Side chain choices for a minibinder against an Orbaceae lysozyme

The surface this minibinder covered on lysozyme from Orbaceae was mostly helical, with hydrophobic and aromatic side chains set among polar and charged ones. It also took in the target's N-terminus and a loop carrying a lysine and an asparagine. All structures here were computed, and every verdict on binding came from a prediction, not a measurement.

Target sequence: MIISNKGLNLIKKFESLRLKAYQSLSGNWEIGYRHTKNVTPNDMISELQADCFLIQDLYQIEQSINDSVCVDINQNQFDALCSLIMDIGIMVFNKSALLIKLNKADYLGASKEFKKFNKSENLVLAKLIRRRKMETELFCSDL

Starting binder sequence: MKSLKEKLKEERLVLERISDDLYVIYKLGSEDKLVATVRQLNKKGKPVGLFFMEVPADITKEEVRKLAEEEIRKQPPKTEEESEEFIKKVSKDQ

Modelled complex:
């Protein structure tokens, strides 16, 4: 399964676009939609390049979902997971209670786990709350 | 029915199925070109291949499929480094 247009639009709604390299709070160099590979200070990219990096980075997320999720999920659920994992990272998702519940076919229990990812550097962010709510609504839309 | 160009003006990224196991994400490129990202799936629907190509903006679905299938027949498969080199080059046209 791969991301749909709905999932791509959800990610771009909440991910800020940065055309100049910047340091994250953890000190890593990032560019575009939080792309990190081979980013150096003073790098600059176009919006086209940022979109290409986004699609390349999403490919790894798609593979991780296909490898780690052992139950049937629909397209809306897949898209919601893509958006969440783009934000929290593959390693955090793979160790999450969300994945554990999902693999037990507890779709409702898994859906309630999205809201728990509402902090960045120990701060509750209103934008993350809105993002988790929209991801939860998408995940639940065909249930 | 909206054309591919019309959809790309509205959504900037458009996903299309071009065969049973091939999907393409289109984005507007430089001048009269698109950047097409081909996604290859296995029989279980898992993504097992990804590569980029530039195509004419008026390309048909059948033409994209033929180009993608020809590229897949080549060996070895494209590496992550080759994809990154493509991405760097595409910016020089902007």
């Amino acid at each position: 399964m791969i991301i749909s247009n709905k999932g791509l639009n959800l990610i771009k709604k909440f991910e800020s676009l940065r055309l100049k390299a910047y340091q994250s709070l953890s000190g890593n160099w990032e560019i575009g939609y939080r792309h990190t590979k081979n980013v150096t200070p003073n790098d600059m990219i176009s919006e086209l390049q940022a979109d290409c990096f986004l699609i390349q980075d999403l490919y790894q997320i798609e593979q991780s979902i296909n490898d780690s999720v052992c139950v049937d999920i629909n397209q809306n659920q897949f898209d919601a997971l893509c958006s969440l994992i783009m934000d929290i990272g593959i390693m955090v998702f793979n160790k999450s209670a969300l994945l554990i519940k999902l693999n037990k076919a507890d779709y409702l229990g898994a859906s309630k786990e999205f809201k728990k990812f509402n902090k960045s550097e120990n701060l509750v962010l209103a934008k993350l709350i809105r993002r988790r709510k929209m991801e939860t609504e998408l995940f639940c839309s065909d249930l | 029915m909206k054309s591919l160009k019309e959809k790309l003006k509205e959504e900037r990224l458009v996903l299309e199925r071009i065969s049973d196991d091939l999907y393409v994400i289109y984005k507007l490129g430089s001048e009269d070109k698109l950047v097409a990202t081909v996604r290859q799936l296995n029989k279980k629907g898992k993504p097992v291949g990804l590569f980029f190509m530039e195509v004419p903006a008026d390309i048909t679905k059948e033409e994209v499929r033929k180009l993608a299938e020809e590229e897949i027949r080549k060996q070895p498969p494209k590496t992550e480094e080759e994809s990154e080199e493509f991405i760097k080059k595409v910016s020089k046209d902007q």

The 94-residue binder met this surface with four strands, nearby loops and its third helix. Each mutant was made from the running best and compared with it, beginning with the starting design.

Following G49V, the target was predicted to be bound far worse than by the running best. Binder Gly49, in the fourth strand, had hydrogen-bonded through its backbone to target Tyr59, and the valine mutant could not be placed reliably on the target. Glycine permits close approach and unusual backbone angles, either of which a branched side chain might have prevented.

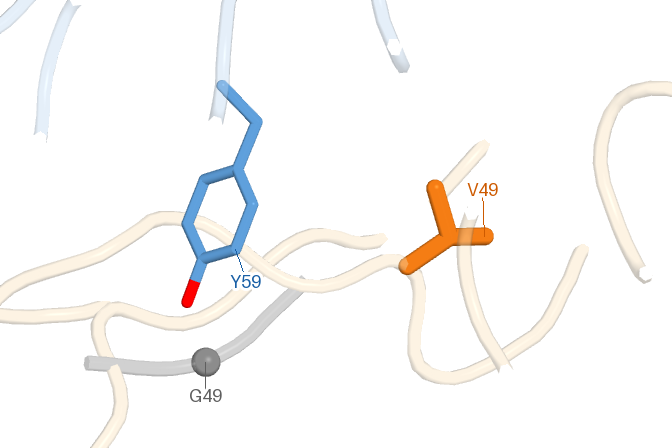
G49V laid onto the earlier design's pose near target Tyr59, with the old residue gray, the new one orange and target residues blue. In every panel, a dashed line is a polar contact in that particular model; the discussion ignores those that don't recur across predictions.

It seemed from the prediction that V48E, when placed in the running best, was unfavorable to binding. Binder Val48 had also made a backbone hydrogen bond to target Tyr59, and with glutamate the binding mode became uncertain. Valine suits strands better than glutamate does, so it may have helped hold that backbone in position.

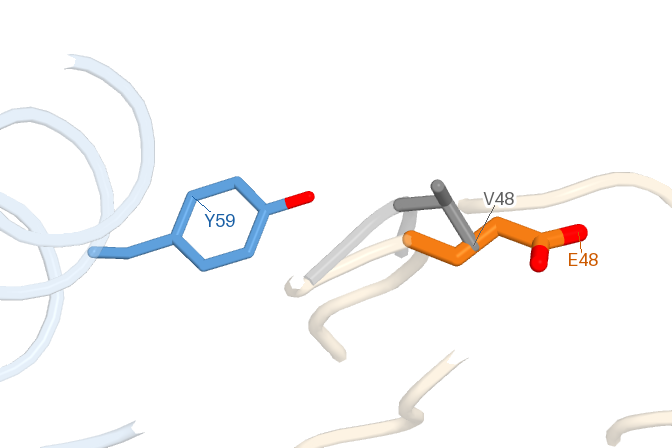
V48E on the binder, shown with target Tyr59.

With E11Y, the modelled binder held the target far less firmly. Glu11, in the binder's first helix, had only grazed target Asn5 and Asn9, and the tyrosine mutant gave no dependable complex. Such faint contacts did not explain so large a loss.

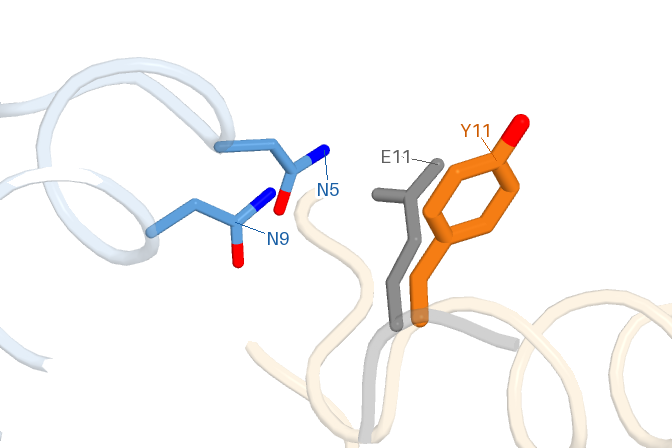
E11Y beside target Asn5 and Asn9.

Put simply, I87S was predicted to make this binder stick much less tightly. Ile87, in the binder's third helix, had rested against target Gln49, Cys52 and Phe53, with a backbone hydrogen bond to Gln49. No convincing arrangement emerged for the mutant. Small, polar serine probably could not replace the hydrophobic bulk that had seated the helix.

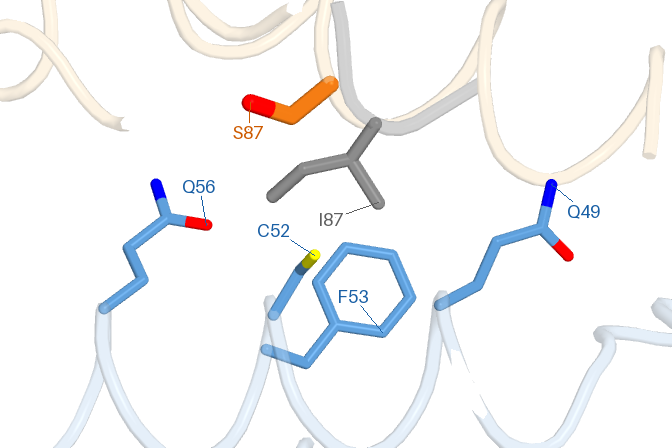
I87S with target Gln49, Cys52, Phe53 and Gln56.

After R12V, the target was expected to be bound worse than by the running best. Binder Arg12, in a loop, had formed a salt bridge with target Glu47 while lying near the like charge of target Lys12. The mutant's placement was unresolved, so the cost could have come from losing the salt bridge or from forcing a branched residue into the loop.

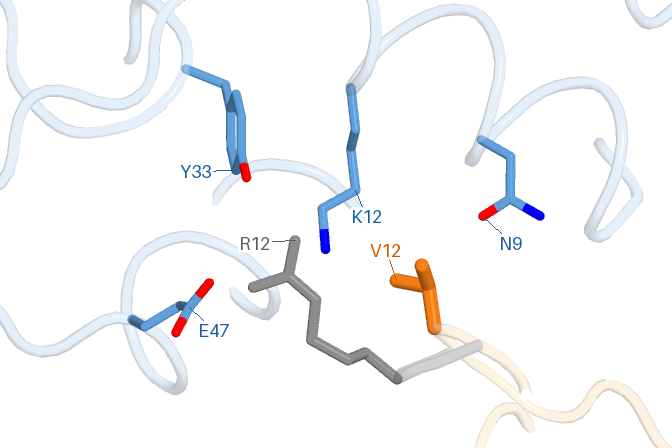
R12V with target Asn9, Lys12, Tyr33 and Glu47.

L41A appeared strongly unfavorable to predicted binding. Leu41, in the binder's third strand, had made only glancing contact with target Ile2, and the alanine mutant had no trustworthy docking. That contact alone hardly accounted for the drop, though leucine may also have supported the binder's own fold.

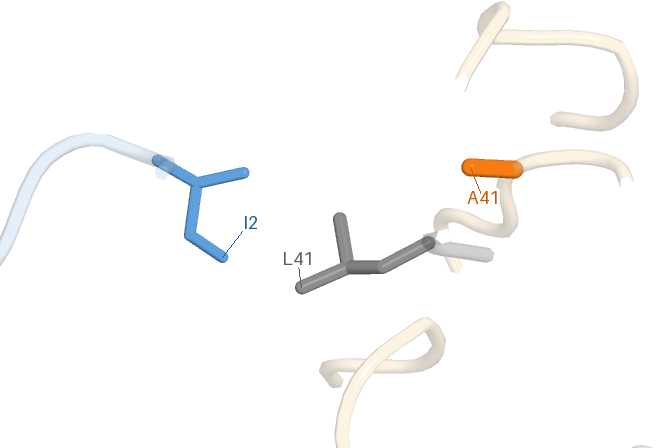
L41A overlaid on the earlier design's pose, next to target Ile2.

With K27F, the binder was computed to hold the target far more firmly, and this mutant became the running best. Lys27, in the binder's second strand, had lain against target Leu48 and Asp51. Phenylalanine kept both contacts and reached target Ile55 too, suggesting that a nonpolar ring suited this largely hydrophobic spot better than a charged chain.

Elsewhere, binder Arg39 gained packing against target Glu62. Binder Leu13 and Ile25 lost contact with target Asp51 and Ile55, respectively, and binder Leu15 lost its backbone hydrogen bond to target Asn5. The gains apparently outweighed these losses.

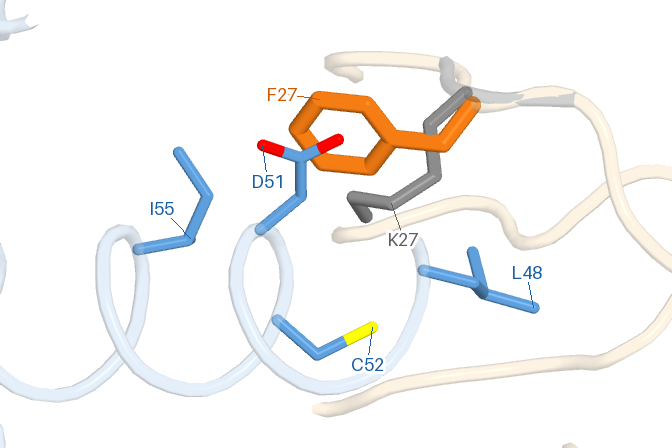
K27F among target Leu48, Asp51, Cys52 and Ile55.

In short, K46E made the modelled binder stick less tightly. Binder Lys46, in a loop, had touched target Asn66 and formed a salt bridge with target Asp67. Glutamate kept the former contact but lost the bridge, and binder Arg39 stopped packing against target Glu62. Facing an acid with another acid was the likely problem.

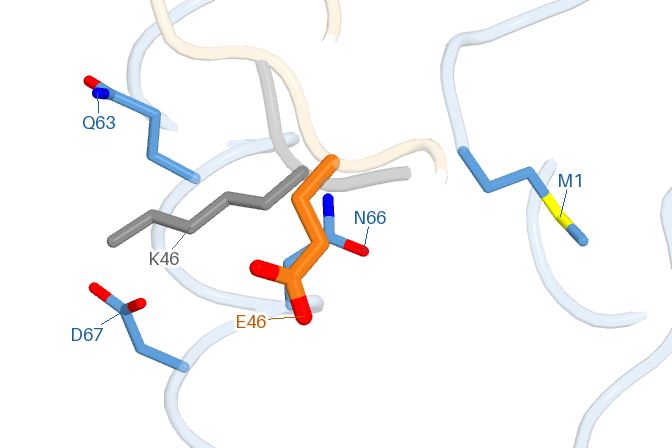
K46E with target Met1, Gln63, Asn66 and Asp67.

Following R39V, predicted binding was far worse than for the running best. Arg39, in the binder's third strand, had leaned on target Ile2 and Glu62 and paired its charge with Glu62. The mutant found no well-defined position on the target, plausibly because valine had neither the reach nor the positive charge.

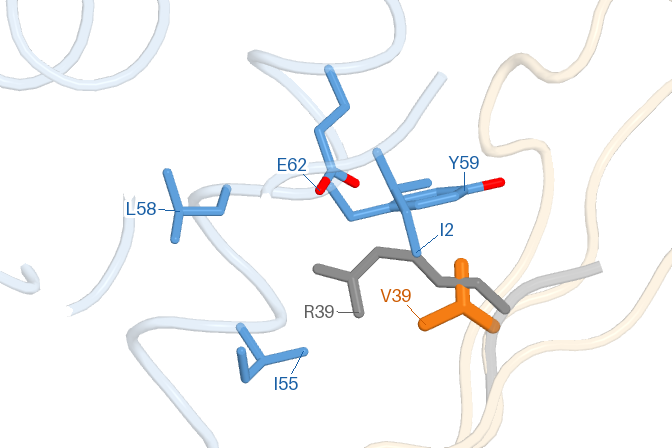
R39V laid onto the earlier design's pose, with target Ile2, Ile55, Leu58, Tyr59 and Glu62.

It seemed that R12G, placed in the running best, was favorable to computed binding, and it was carried forward with K27F. In this background binder Arg12 had no persistent target contact, and neither did glycine, but binder Ile25 regained its contact with target Ile55. Glycine may have relaxed a loop that valine constrained, although the two were tested in different backgrounds.

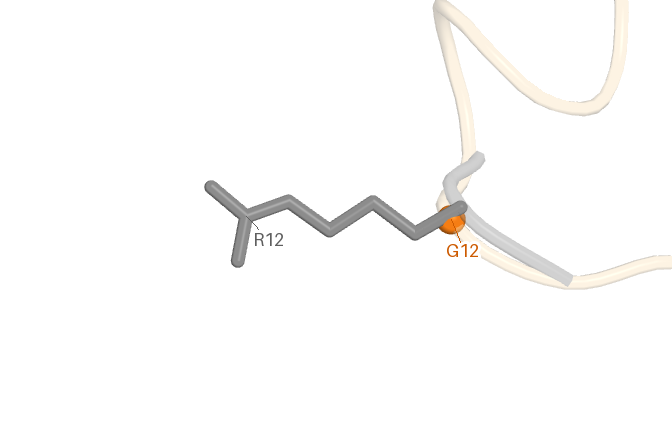
R12G, with no target residue close enough to be drawn.

With F27H, the binder was predicted to hold the target less firmly. Binder Phe27 now lay against target Asp51 and Ile55, and histidine touched these plus Leu48. Binder Pro47 gained contacts with target Gln63 and Asn66, as did binder Leu50 with target Ile55. However, binder Leu15, Thr37 and Arg39 lost their packing against target Ser4, Ile55 and Glu62, respectively. The smaller, more polar ring probably matched the hydrophobic patch less well.

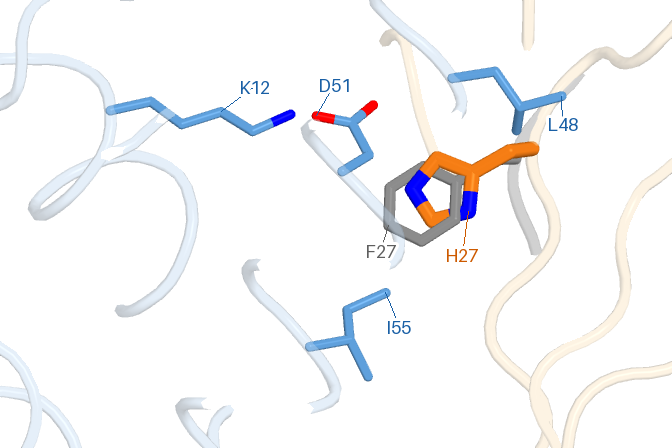
F27H with target Lys12, Leu48, Asp51 and Ile55.

Put simply, S83N made this binder stick more tightly in the prediction, and it joined K27F/R12G in the running best. Serine and asparagine at this site in the binder's third helix both merely brushed target Gln56. Binder Glu81 gained a salt bridge with target Lys37, while binder Leu15 lost contact with target Ser4. The direct contacts did not explain the benefit, which may have come from a small adjustment of the helix.

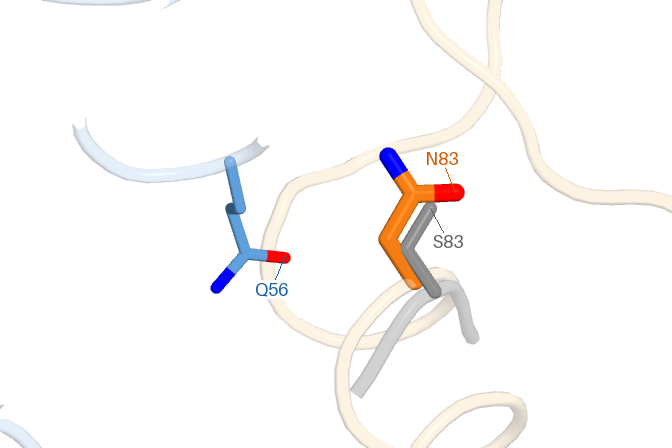
S83N beside target Gln56.

Following V35Y, the target was expected to be bound far worse than by the running best. Both side chains, in the binder's third strand, sat against target Leu48. Binder Pro47 gained contacts with target Gln63 and Asn66, but binder Arg39 and Lys46 lost packing against target Glu62 and Gln63, respectively, and binder Glu80 lost its hydrogen bond to target Gln60. The bulky tyrosine may have acted as a wedge, disturbing distant parts of the interface.

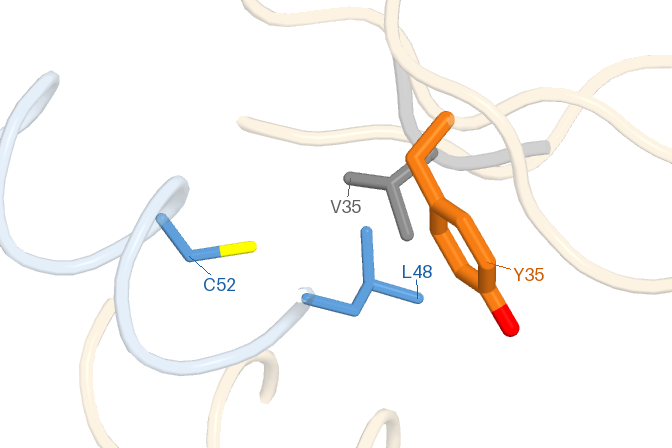
V35Y with target Leu48 and Cys52.

R39K seemed about inconsequential for predicted binding, and the running best kept its arginine. Lysine preserved the contact with target Ile2 and the salt bridge with target Glu62, though not the packing against Glu62. Binder Glu84 gained a hydrogen bond to target Gln56, and binder Thr37 lost contact with target Ile55. Together with the valine result, this suggested that length and positive charge mattered more than arginine itself.

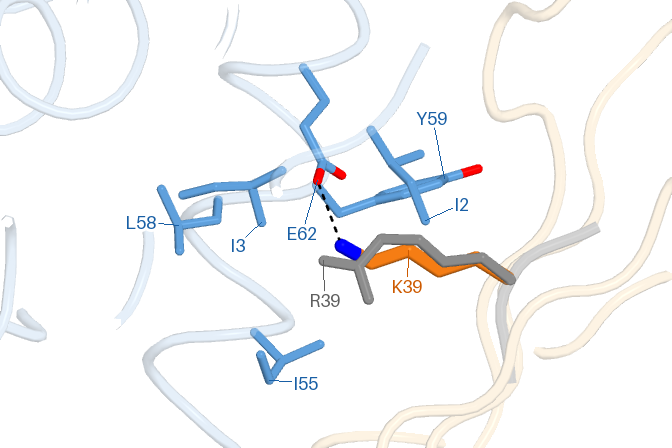
R39K with target Ile2, Ile3, Ile55, Leu58, Tyr59 and Glu62.

With F27W, the modelled binder held the target less firmly. Tryptophan retained phenylalanine's contacts with target Asp51 and Ile55 and added Leu48. Binder Pro47 gained packing against target Gln63, while binder Arg39 lost its packing against target Glu62, as it had with histidine. Since a smaller and a larger ring both fell short, phenylalanine probably offered the better match in shape and polarity.

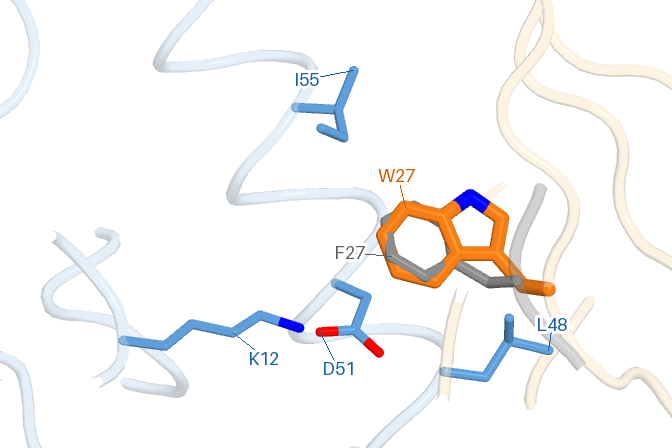
F27W with target Lys12, Leu48, Asp51 and Ile55.

In plain terms, G49W was predicted to make this binder stick far less tightly. Binder Gly49 had still been making its backbone hydrogen bond to target Tyr59, and the tryptophan mutant yielded no reliable complex. Valine had done the same, which suggested little tolerance for a side chain here.

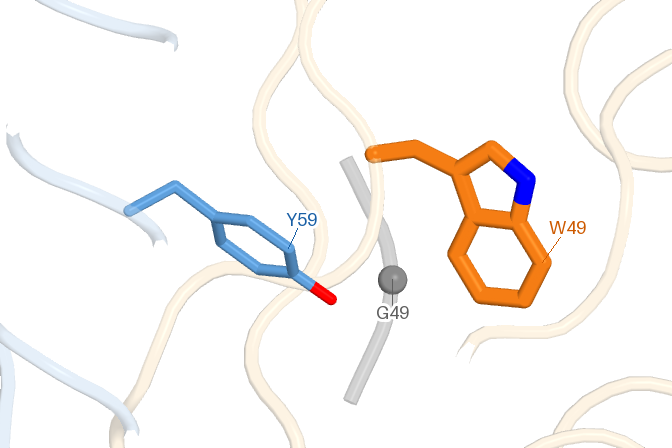
G49W superimposed on the earlier design's pose, beside target Tyr59.

Following E80W, the target was predicted to be bound about as well as by the running best, which stayed unchanged. Glu80, in the binder's third helix, had formed a salt bridge with target Lys37 and a hydrogen bond to target Gln60. Tryptophan gave these up but stayed against Lys37, spread over target Gln56, Asp57 and Gln60, and made a backbone hydrogen bond to Gln56. Binder Leu15 also regained contact with target Ser4. Broader packing seemingly offset the lost polar interactions.

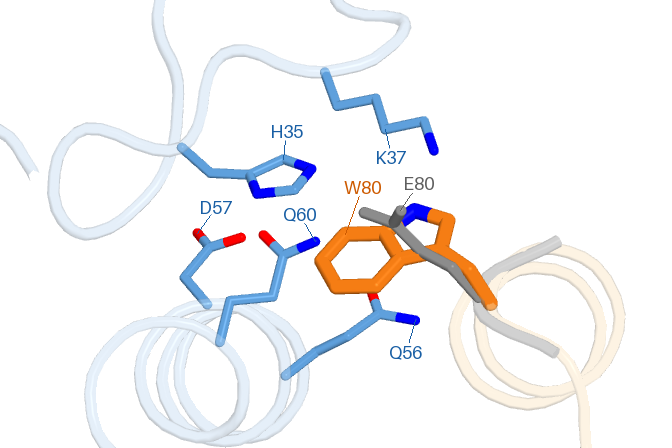
E80W with target His35, Lys37, Gln56, Asp57 and Gln60.

The best design overall was R12G/K27F/S83N, which ranked far above the start in predicted binding and had a confidently modelled interface.

Final binder sequence: MKSLKEKLKEEGLVLERISDDLYVIYFLGSEDKLVATVRQLNKKGKPVGLFFMEVPADITKEEVRKLAEEEIRKQPPKTEEENEEFIKKVSKDQ

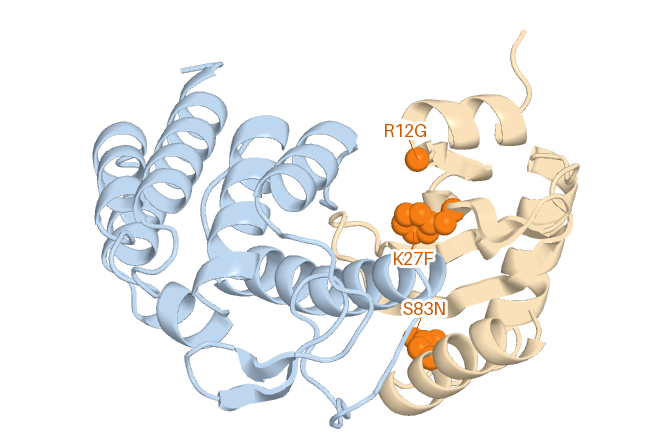
The whole final complex, with the target pale blue, the binder pale orange and the side chains that differ from the start as orange spheres.

Against this target, the predictions favored well-fitted hydrophobic side chains over the helical patch formed by target Leu48, Cys52, Phe53 and Ile55. On the binder, that meant phenylalanine at 27, compact valine at 35 and isoleucine at 87. Beside target Tyr59 they favored binder Val48 and Gly49, which supplied backbone hydrogen bonds. The target's acidic Glu62 and Asp67 were best met by long, positive side chains: arginine or lysine at binder position 39 and lysine at 46.

Where direct contact was faint or absent, the predictions still preferred binder Glu11, Gly12, Leu41 and Asn83 over the alternatives tried. Binder position 80, near target Lys37, accepted either a salt-bridging glutamate or a broadly packing tryptophan. The changes to avoid, judging by the largest predicted losses, were added bulk at binder positions 35 and 49, shortened side chains at 39, 41 and 87, and tyrosine at 11. Glutamate at 46 or 48, valine at 12, and histidine or tryptophan in place of Phe27 carried smaller but clear predicted costs.